Client: An aspartate on my target, a polyketide cyclase/dehydrase/lipid transport protein from Nitrospirillum, meets two loops of my nanobody at once. What suits the site around it?

The target is: MEWVHIALGAIGSAAVATAKVVEQQQKPCTVTRSTIMIPNDKERVWALLNDYPNQGDWRHFAMVKPTTAADGQTIWRLDTGVRTQGFFRVRRREAFTVASCKRYRLVHRMLAPVQGERSFILDEQQGHGRIVRLTLTWTGALYHRKRLILESDRLIRDLTSHFHRAR

The starting nanobody is: QVQLVESGGGLVQAGGSLRLSCAASGFIVSQRLMHWYRQAPGKEREWVAAITAGTGITHYADSVKGRFTISRDNAKNTVYLQMNSLKPEDTAVYYCNVYYRFPGRPGEYYWGQGTQVTVSA

The two are predicted to dock like this:
Amino acid sequence: MEWVHIALGAIGSAAVATAKVVEQQQKPCTVTRSTIMIPNDKERVWALLNDYPNQGDWRHFAMVKPTTAADGQTIWRLDTGVRTQGFFRVRRREAFTVASCKRYRLVHRMLAPVQGERSFILDEQQGHGRIVRLTLTWTGALYHRKRLILESDRLIRDLTSHFHRAR
Amino acid sequence: QVQLVESGGGLVQAGGSLRLSCAASGFIVSQRLMHWYRQAPGKEREWVAAITAGTGITHYADSVKGRFTISRDNAKNTVYLQMNSLKPEDTAVYYCNVYYRFPGRPGEYYWGQGTQVTVSA
Repeated sequence: MEWVHIALGAIGSAAVATAKVVEQQQKPCTVTRSTIMIPNDKERVWALLNDYPNQGDWRHFAMVKPTTAADGQTIWRLDTGVRTQGFFRVRRREAFTVASCKRYRLVHRMLAPVQGERSFILDEQQGHGRIVRLTLTWTGALYHRKRLILESDRLIRDLTSHFHRAR
Repeated sequence: QVQLVESGGGLVQAGGSLRLSCAASGFIVSQRLMHWYRQAPGKEREWVAAITAGTGITHYADSVKGRFTISRDNAKNTVYLQMNSLKPEDTAVYYCNVYYRFPGRPGEYYWGQGTQVTVSA
């Protein structure tokens, strides 16, 4: 009986240590990316970011589908469909609502691939002419850090490539 | 297949008005983000206005806000730029523009031939 109490105590200590590790992995992780926009017209970049039906064209999703949440908010769902990449079949999905849209500050409540908050801020830099900077911030659980980095880098790359093709 | 044809340019006095048209074919304008650009001699091409798909939210460069209005007529598959209170610095060739992606291909920007707008002092 006493070794069982000691064993239960040791198991309890391990469970508390495991819960602390899990709690640390649930802590917020923020990924921030900034890029100089070309063209440097802030409103033009803003128009693209708010053109949700056509996000798939420059973000390389096959489908963009709005659905209505219970509270009446639009959920934007983006889907590549199943695609073959080498020997693997892959599918990317994204889903979000627009939590806030104020002038040049856009906030999405992300549902997939990583739950959390994704924001875009457009501002103009002084001292080097009119240079438009876009800052992307995506916050989610720490255990998703690699995915947050991958998806944030992909979005920035797709956005900048889009405007380069305007040439 | 994608084609954009601008019209409605001309010579106008400062303070005057013009309406440009962009007739589109090969796609549905109400399903795309449509743009107007302009290029003055010796300058880089400058973005002017856009209208979004669906509900048609409009966006304007600071230099034209309050003076220019972008609109569309979905039945005619045509985008318009109403230009009021014109100034000599509005003198440029005006272009209609869309980014469009055919299935299985990279997206591309498509441009019209342009229409000249000249604003005299």

Consultant: That is target Asp57, which contacts CDR1 and CDR3. Numbering is sequential along each chain, with no antibody scheme. Every structure and change in binding here is computed, not measured. Each variant is compared with the baseline, the best design so far.

Client: What's L33N likely to do to binding?

Consultant: Likely diminish it greatly. Binder Leu33, in CDR1, rests against target Ala47, Leu48 and Asp51. With asparagine, no reliable pose emerges, perhaps because a polar amide is a poor partner for that largely nonpolar patch.

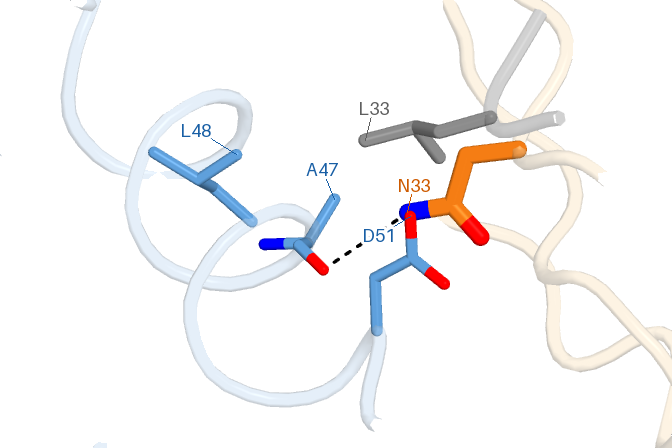
L33N beside target Ala47, Leu48 and Asp51, with the old side chain gray, the new one orange and target residues blue. These views use one predicted model apiece and draw its polar contacts as dashes; the discussion ignores those that don't recur across predictions.

Client: I need a binder at least as good as the baseline. Does L33D clear that bar?

Consultant: No, it is predicted to fall far short. The binder again has no dependable placement. Aspartate probably sacrifices the same packing while bringing negative charge near target Asp51.

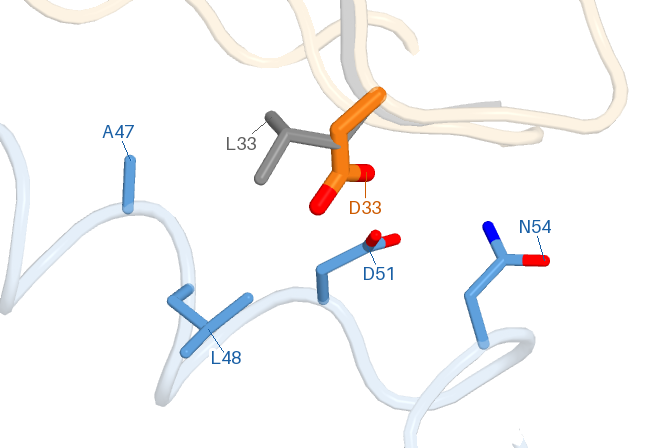
L33D overlaid on the baseline pose, with target Ala47, Leu48, Asp51 and Asn54.

Client: Is binding lower or higher after H59K?

Consultant: Much lower, by prediction. Binder His59, in CDR2, hydrogen-bonds to target Glu43 and lies against it and Ala47. Lysine leaves the pose uncertain despite complementing the glutamate's charge, which suggests the ring's fit matters more.

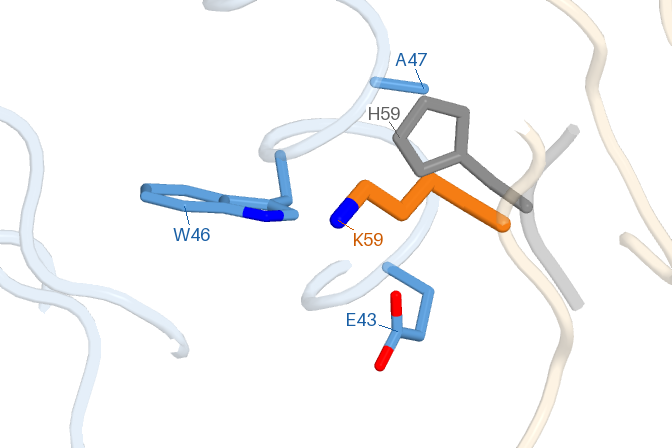
H59K with target Glu43, Trp46 and Ala47.

Client: How does the Q31K variant compare with the baseline in affinity?

Consultant: It is predicted to outperform it by a wide margin, and becomes the baseline. Either residue at this CDR1 position hydrogen-bonds through its backbone to target Asn54, so the contacts don't explain the gain. Longer-range attraction to the site's acidic residues is one possibility.

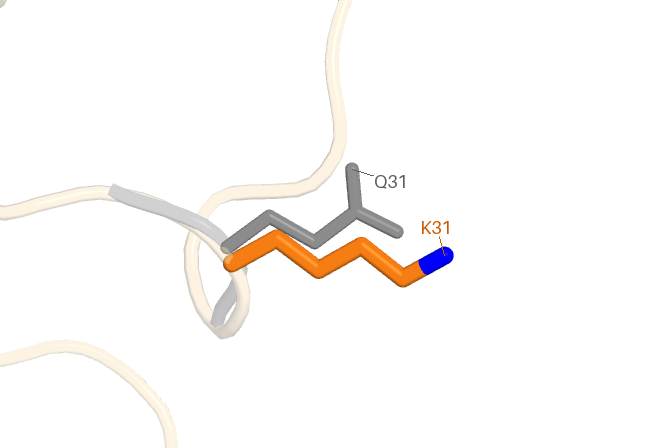
Q31K, with no target residue near enough to draw.

Client: What's Y109H likely to do to binding?

Consultant: Likely nothing, so tyrosine stays. Binder Tyr109, in CDR3, hydrogen-bonds to the side chain and backbone of target His162, and packs against His162, Arg165 and Ala166. Histidine keeps the backbone bond and the packing with Arg165 and Ala166, which apparently suffices.

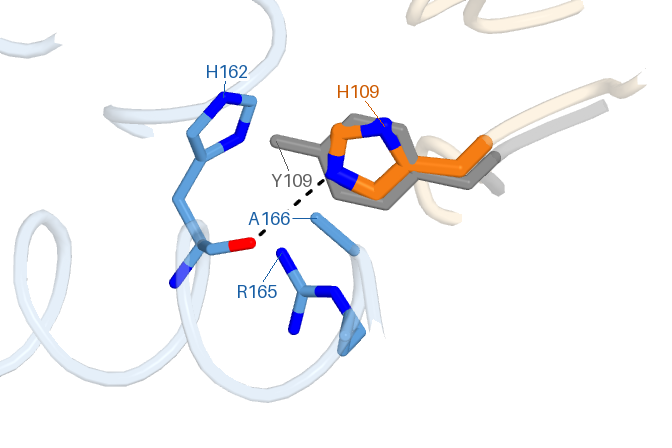
Y109H with target His162, Arg165 and Ala166.

Client: Is the G107T variant at least as good as the baseline?

Consultant: No, its computed binding is far weaker. Binder Gly107, in CDR3, only grazes target Arg165. Threonine instead presses on target Asp57 and hydrogen-bonds to its backbone, but binder Arg101 loses its packing there, and Tyr109 loses its bond to the target His162 backbone. The added side chain seems to disturb its neighbors.

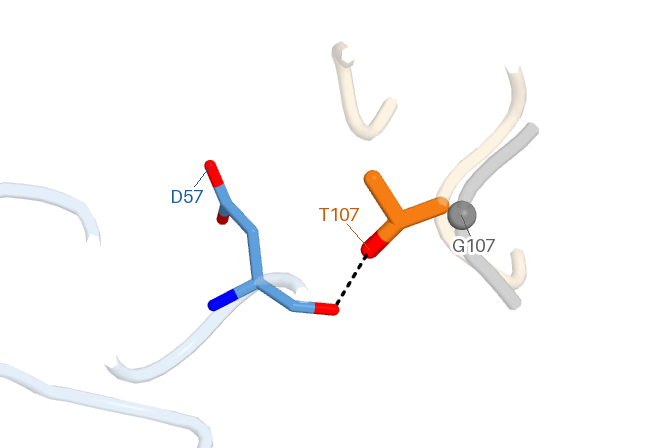
G107T with target Asp57.

Client: Is binding lower or higher after Y109L?

Consultant: It is modelled as much lower, with no trustworthy pose. Leucine has neither a ring nor a polar group to bond with target His162. Tyrosine and histidine have both, which may explain the difference.

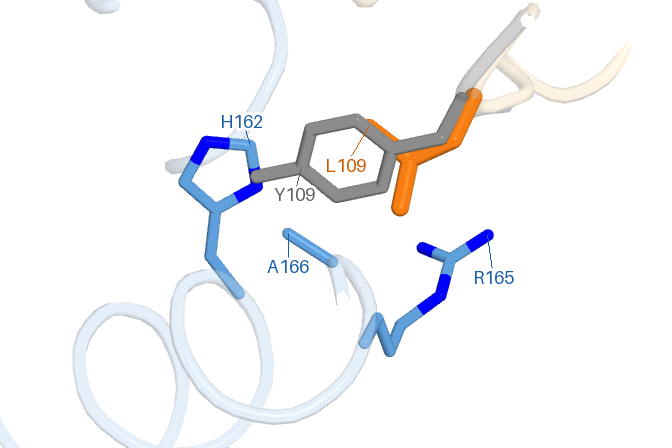
Y109L overlaid on the baseline pose, with target His162, Arg165 and Ala166.

Client: I would like to know how Y99F compares with the baseline in affinity.

Consultant: It comes out ahead in the prediction and is carried forward alongside Q31K. Binder Tyr99, in CDR3, sits against target Asp57, Trp58 and His162 and hydrogen-bonds to Arg165. Phenylalanine keeps the packing without that bond. Perhaps the hydroxyl costs more to strip of water than its bond repays.

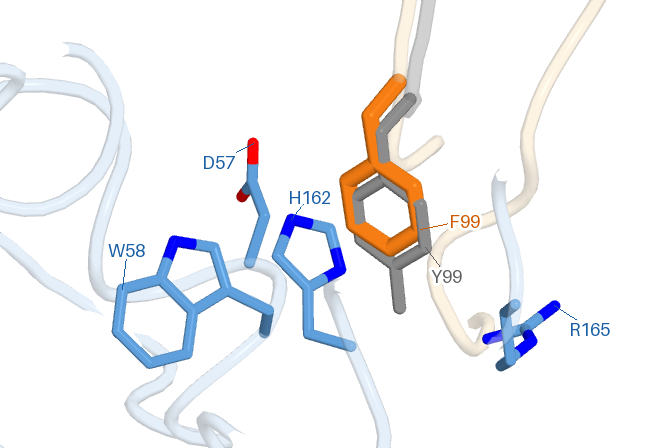
Y99F with target Asp57, Trp58, His162 and Arg165.

Client: What's K31I likely to do to binding?

Consultant: Likely diminish it. The backbone bond to target Asn54 survives, so the contacts offer no reason. Losing a useful positive charge would fit both this result and lysine's advantage over glutamine.

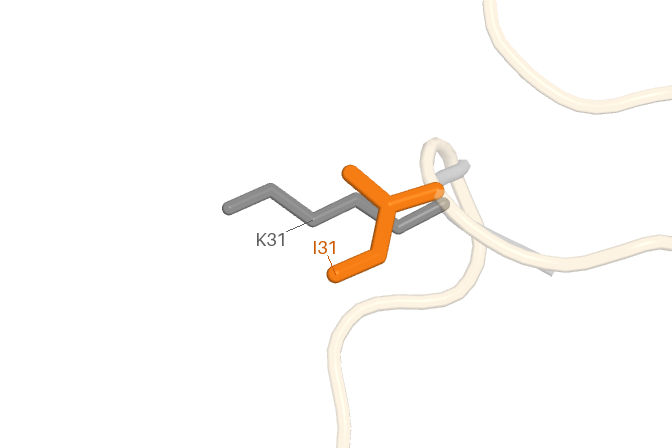
K31I, with no target residue near enough to draw.

Client: Does R101L clear the bar set by the baseline?

Consultant: No, it is expected to fall far short. Binder Arg101, in CDR3, lies along target Asp57, forms a salt bridge with it and hydrogen-bonds to the Phe61 backbone. Leucine merely brushes Asp57. Binder Phe99 also trades target Trp58 for Arg165, and binder Ala53 gains contact with target Pro53. Those adjustments apparently cannot replace arginine's polar interactions.

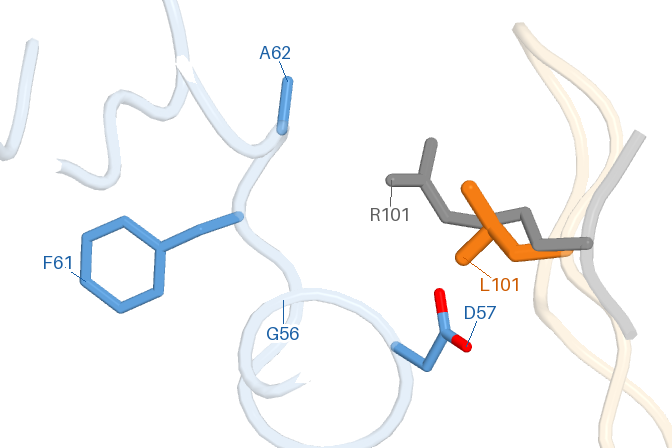
R101L with target Gly56, Asp57, Phe61 and Ala62.

Client: Is binding lower or higher after K31R?

Consultant: Neither; the prediction is essentially the same, and lysine stays. Arginine preserves the backbone bond to target Asn54 and the positive charge, supporting the idea that charge matters here more than shape.

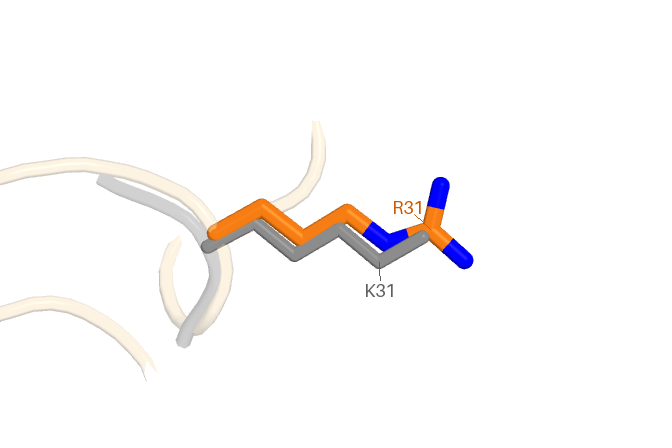
K31R, with no target residue near enough to draw.

Client: With Phe99 now in the binder, how does Y109L compare with the baseline?

Consultant: Its predicted affinity again falls far short. Leucine packs against target Arg165 and Ala166, but tyrosine's contacts with His162 disappear and the binder shifts position. That points to His162 as an anchor for this loop.

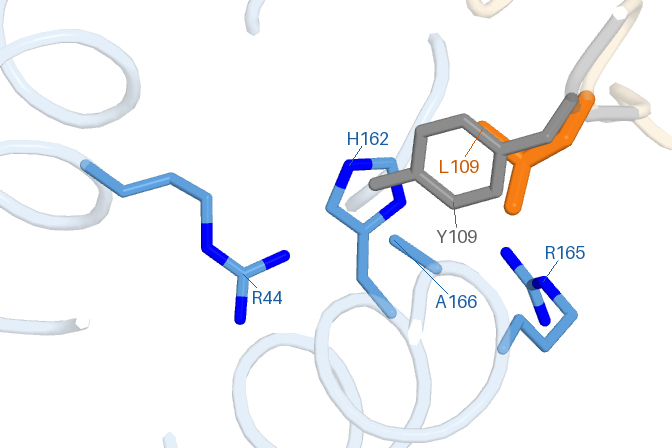
Y109L with target Arg44, His162, Arg165 and Ala166.

Client: What's A53Y likely to do to binding?

Consultant: Likely enhance it, so it joins the baseline. Binder Ala53, in CDR2, scarcely reaches target Asp51 and Asn54. Tyrosine settles against target Asp51 and Pro53, while binder Arg101 gains a hydrogen bond to the target Gly56 backbone. Aromatic rings pack well against proline, and this one plausibly covers surface that alanine leaves unused.

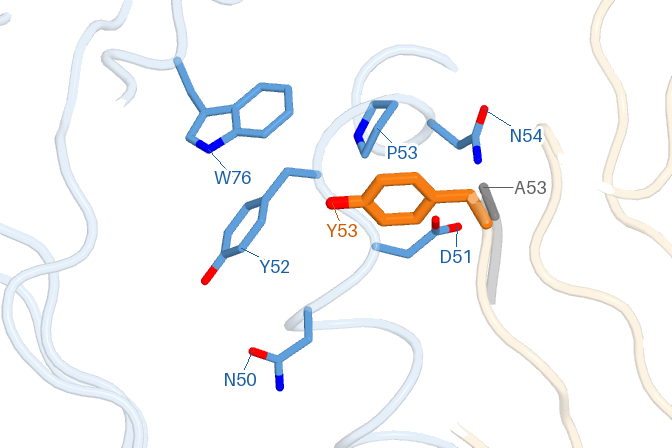
A53Y with target Asn50, Asp51, Tyr52, Pro53, Asn54 and Trp76.

Client: Is the R32K variant at least as good as the baseline?

Consultant: Yes, it is predicted to match it, though arginine stays. Binder Arg32, in CDR1, forms a salt bridge with target Asp57 and a hydrogen bond with Asn54. Lysine keeps both and loses only the packing against Asn54, which appears dispensable.

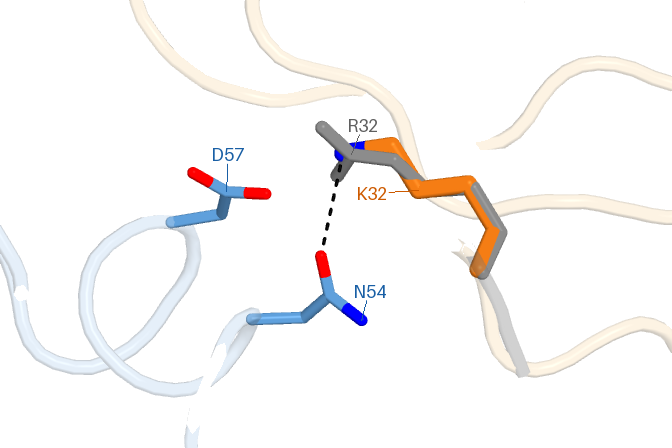
R32K with target Asn54 and Asp57.

Client: Is binding lower or higher after L33S?

Consultant: Much lower in the prediction, with no convincing pose. Serine is probably too small and polar to replace leucine against target Ala47, Leu48 and Asp51. As with asparagine and aspartate, lost nonpolar packing is the likely cause.

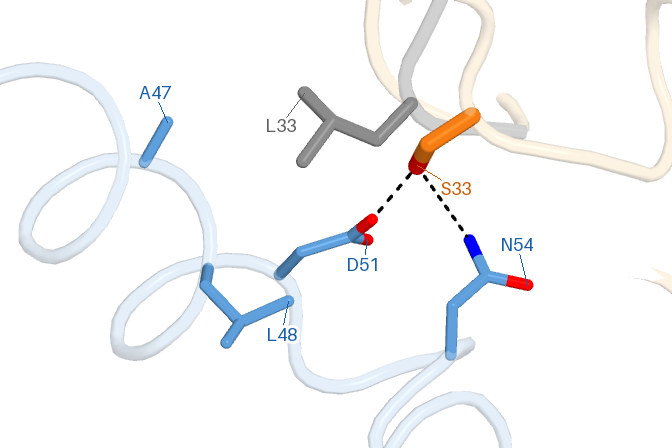
L33S with target Ala47, Leu48, Asp51 and Asn54.

Client: Which design is best overall?

Consultant: The one carrying Q31K, A53Y and Y99F, predicted to bind far better than the start. Its sequence is: QVQLVESGGGLVQAGGSLRLSCAASGFIVSKRLMHWYRQAPGKEREWVAAITYGTGITHYADSVKGRFTISRDNAKNTVYLQMNSLKPEDTAVYYCNVFYRFPGRPGEYYWGQGTQVTVSA

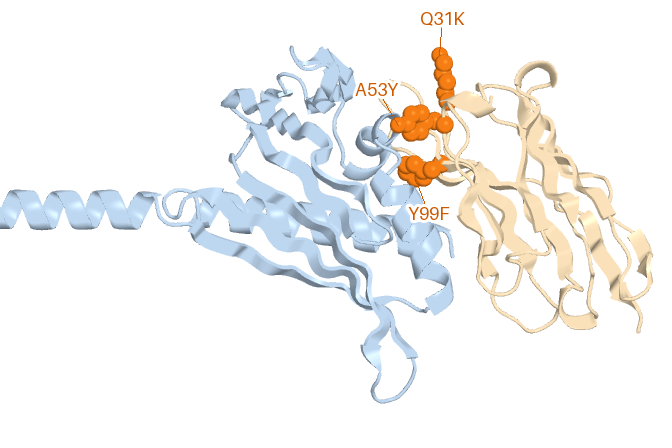
The whole final complex, with the target pale blue, the binder pale orange and side chains that differ from the start as orange spheres.

Client: What does this target want from a binder?

Consultant: The predictions favor positive side chains around target Asp57: arginine at binder position 101, and arginine or lysine at 32. Either also suits binder position 31, possibly through charge alone. Along the target helix bearing Glu43, Ala47 and Leu48, they favor binder Leu33 and His59.

Elsewhere they favor rings: binder Phe99 against target Trp58 and His162, binder Tyr53 against target Pro53, and tyrosine or histidine at binder position 109 to hydrogen-bond with target His162.

On the binder, they argue against small polar or acidic residues at 33, lysine at 59, leucine at 101 or 109, and giving up the charge at 31. They also favor glycine over threonine at 107, where new contacts appear to come at the expense of existing ones.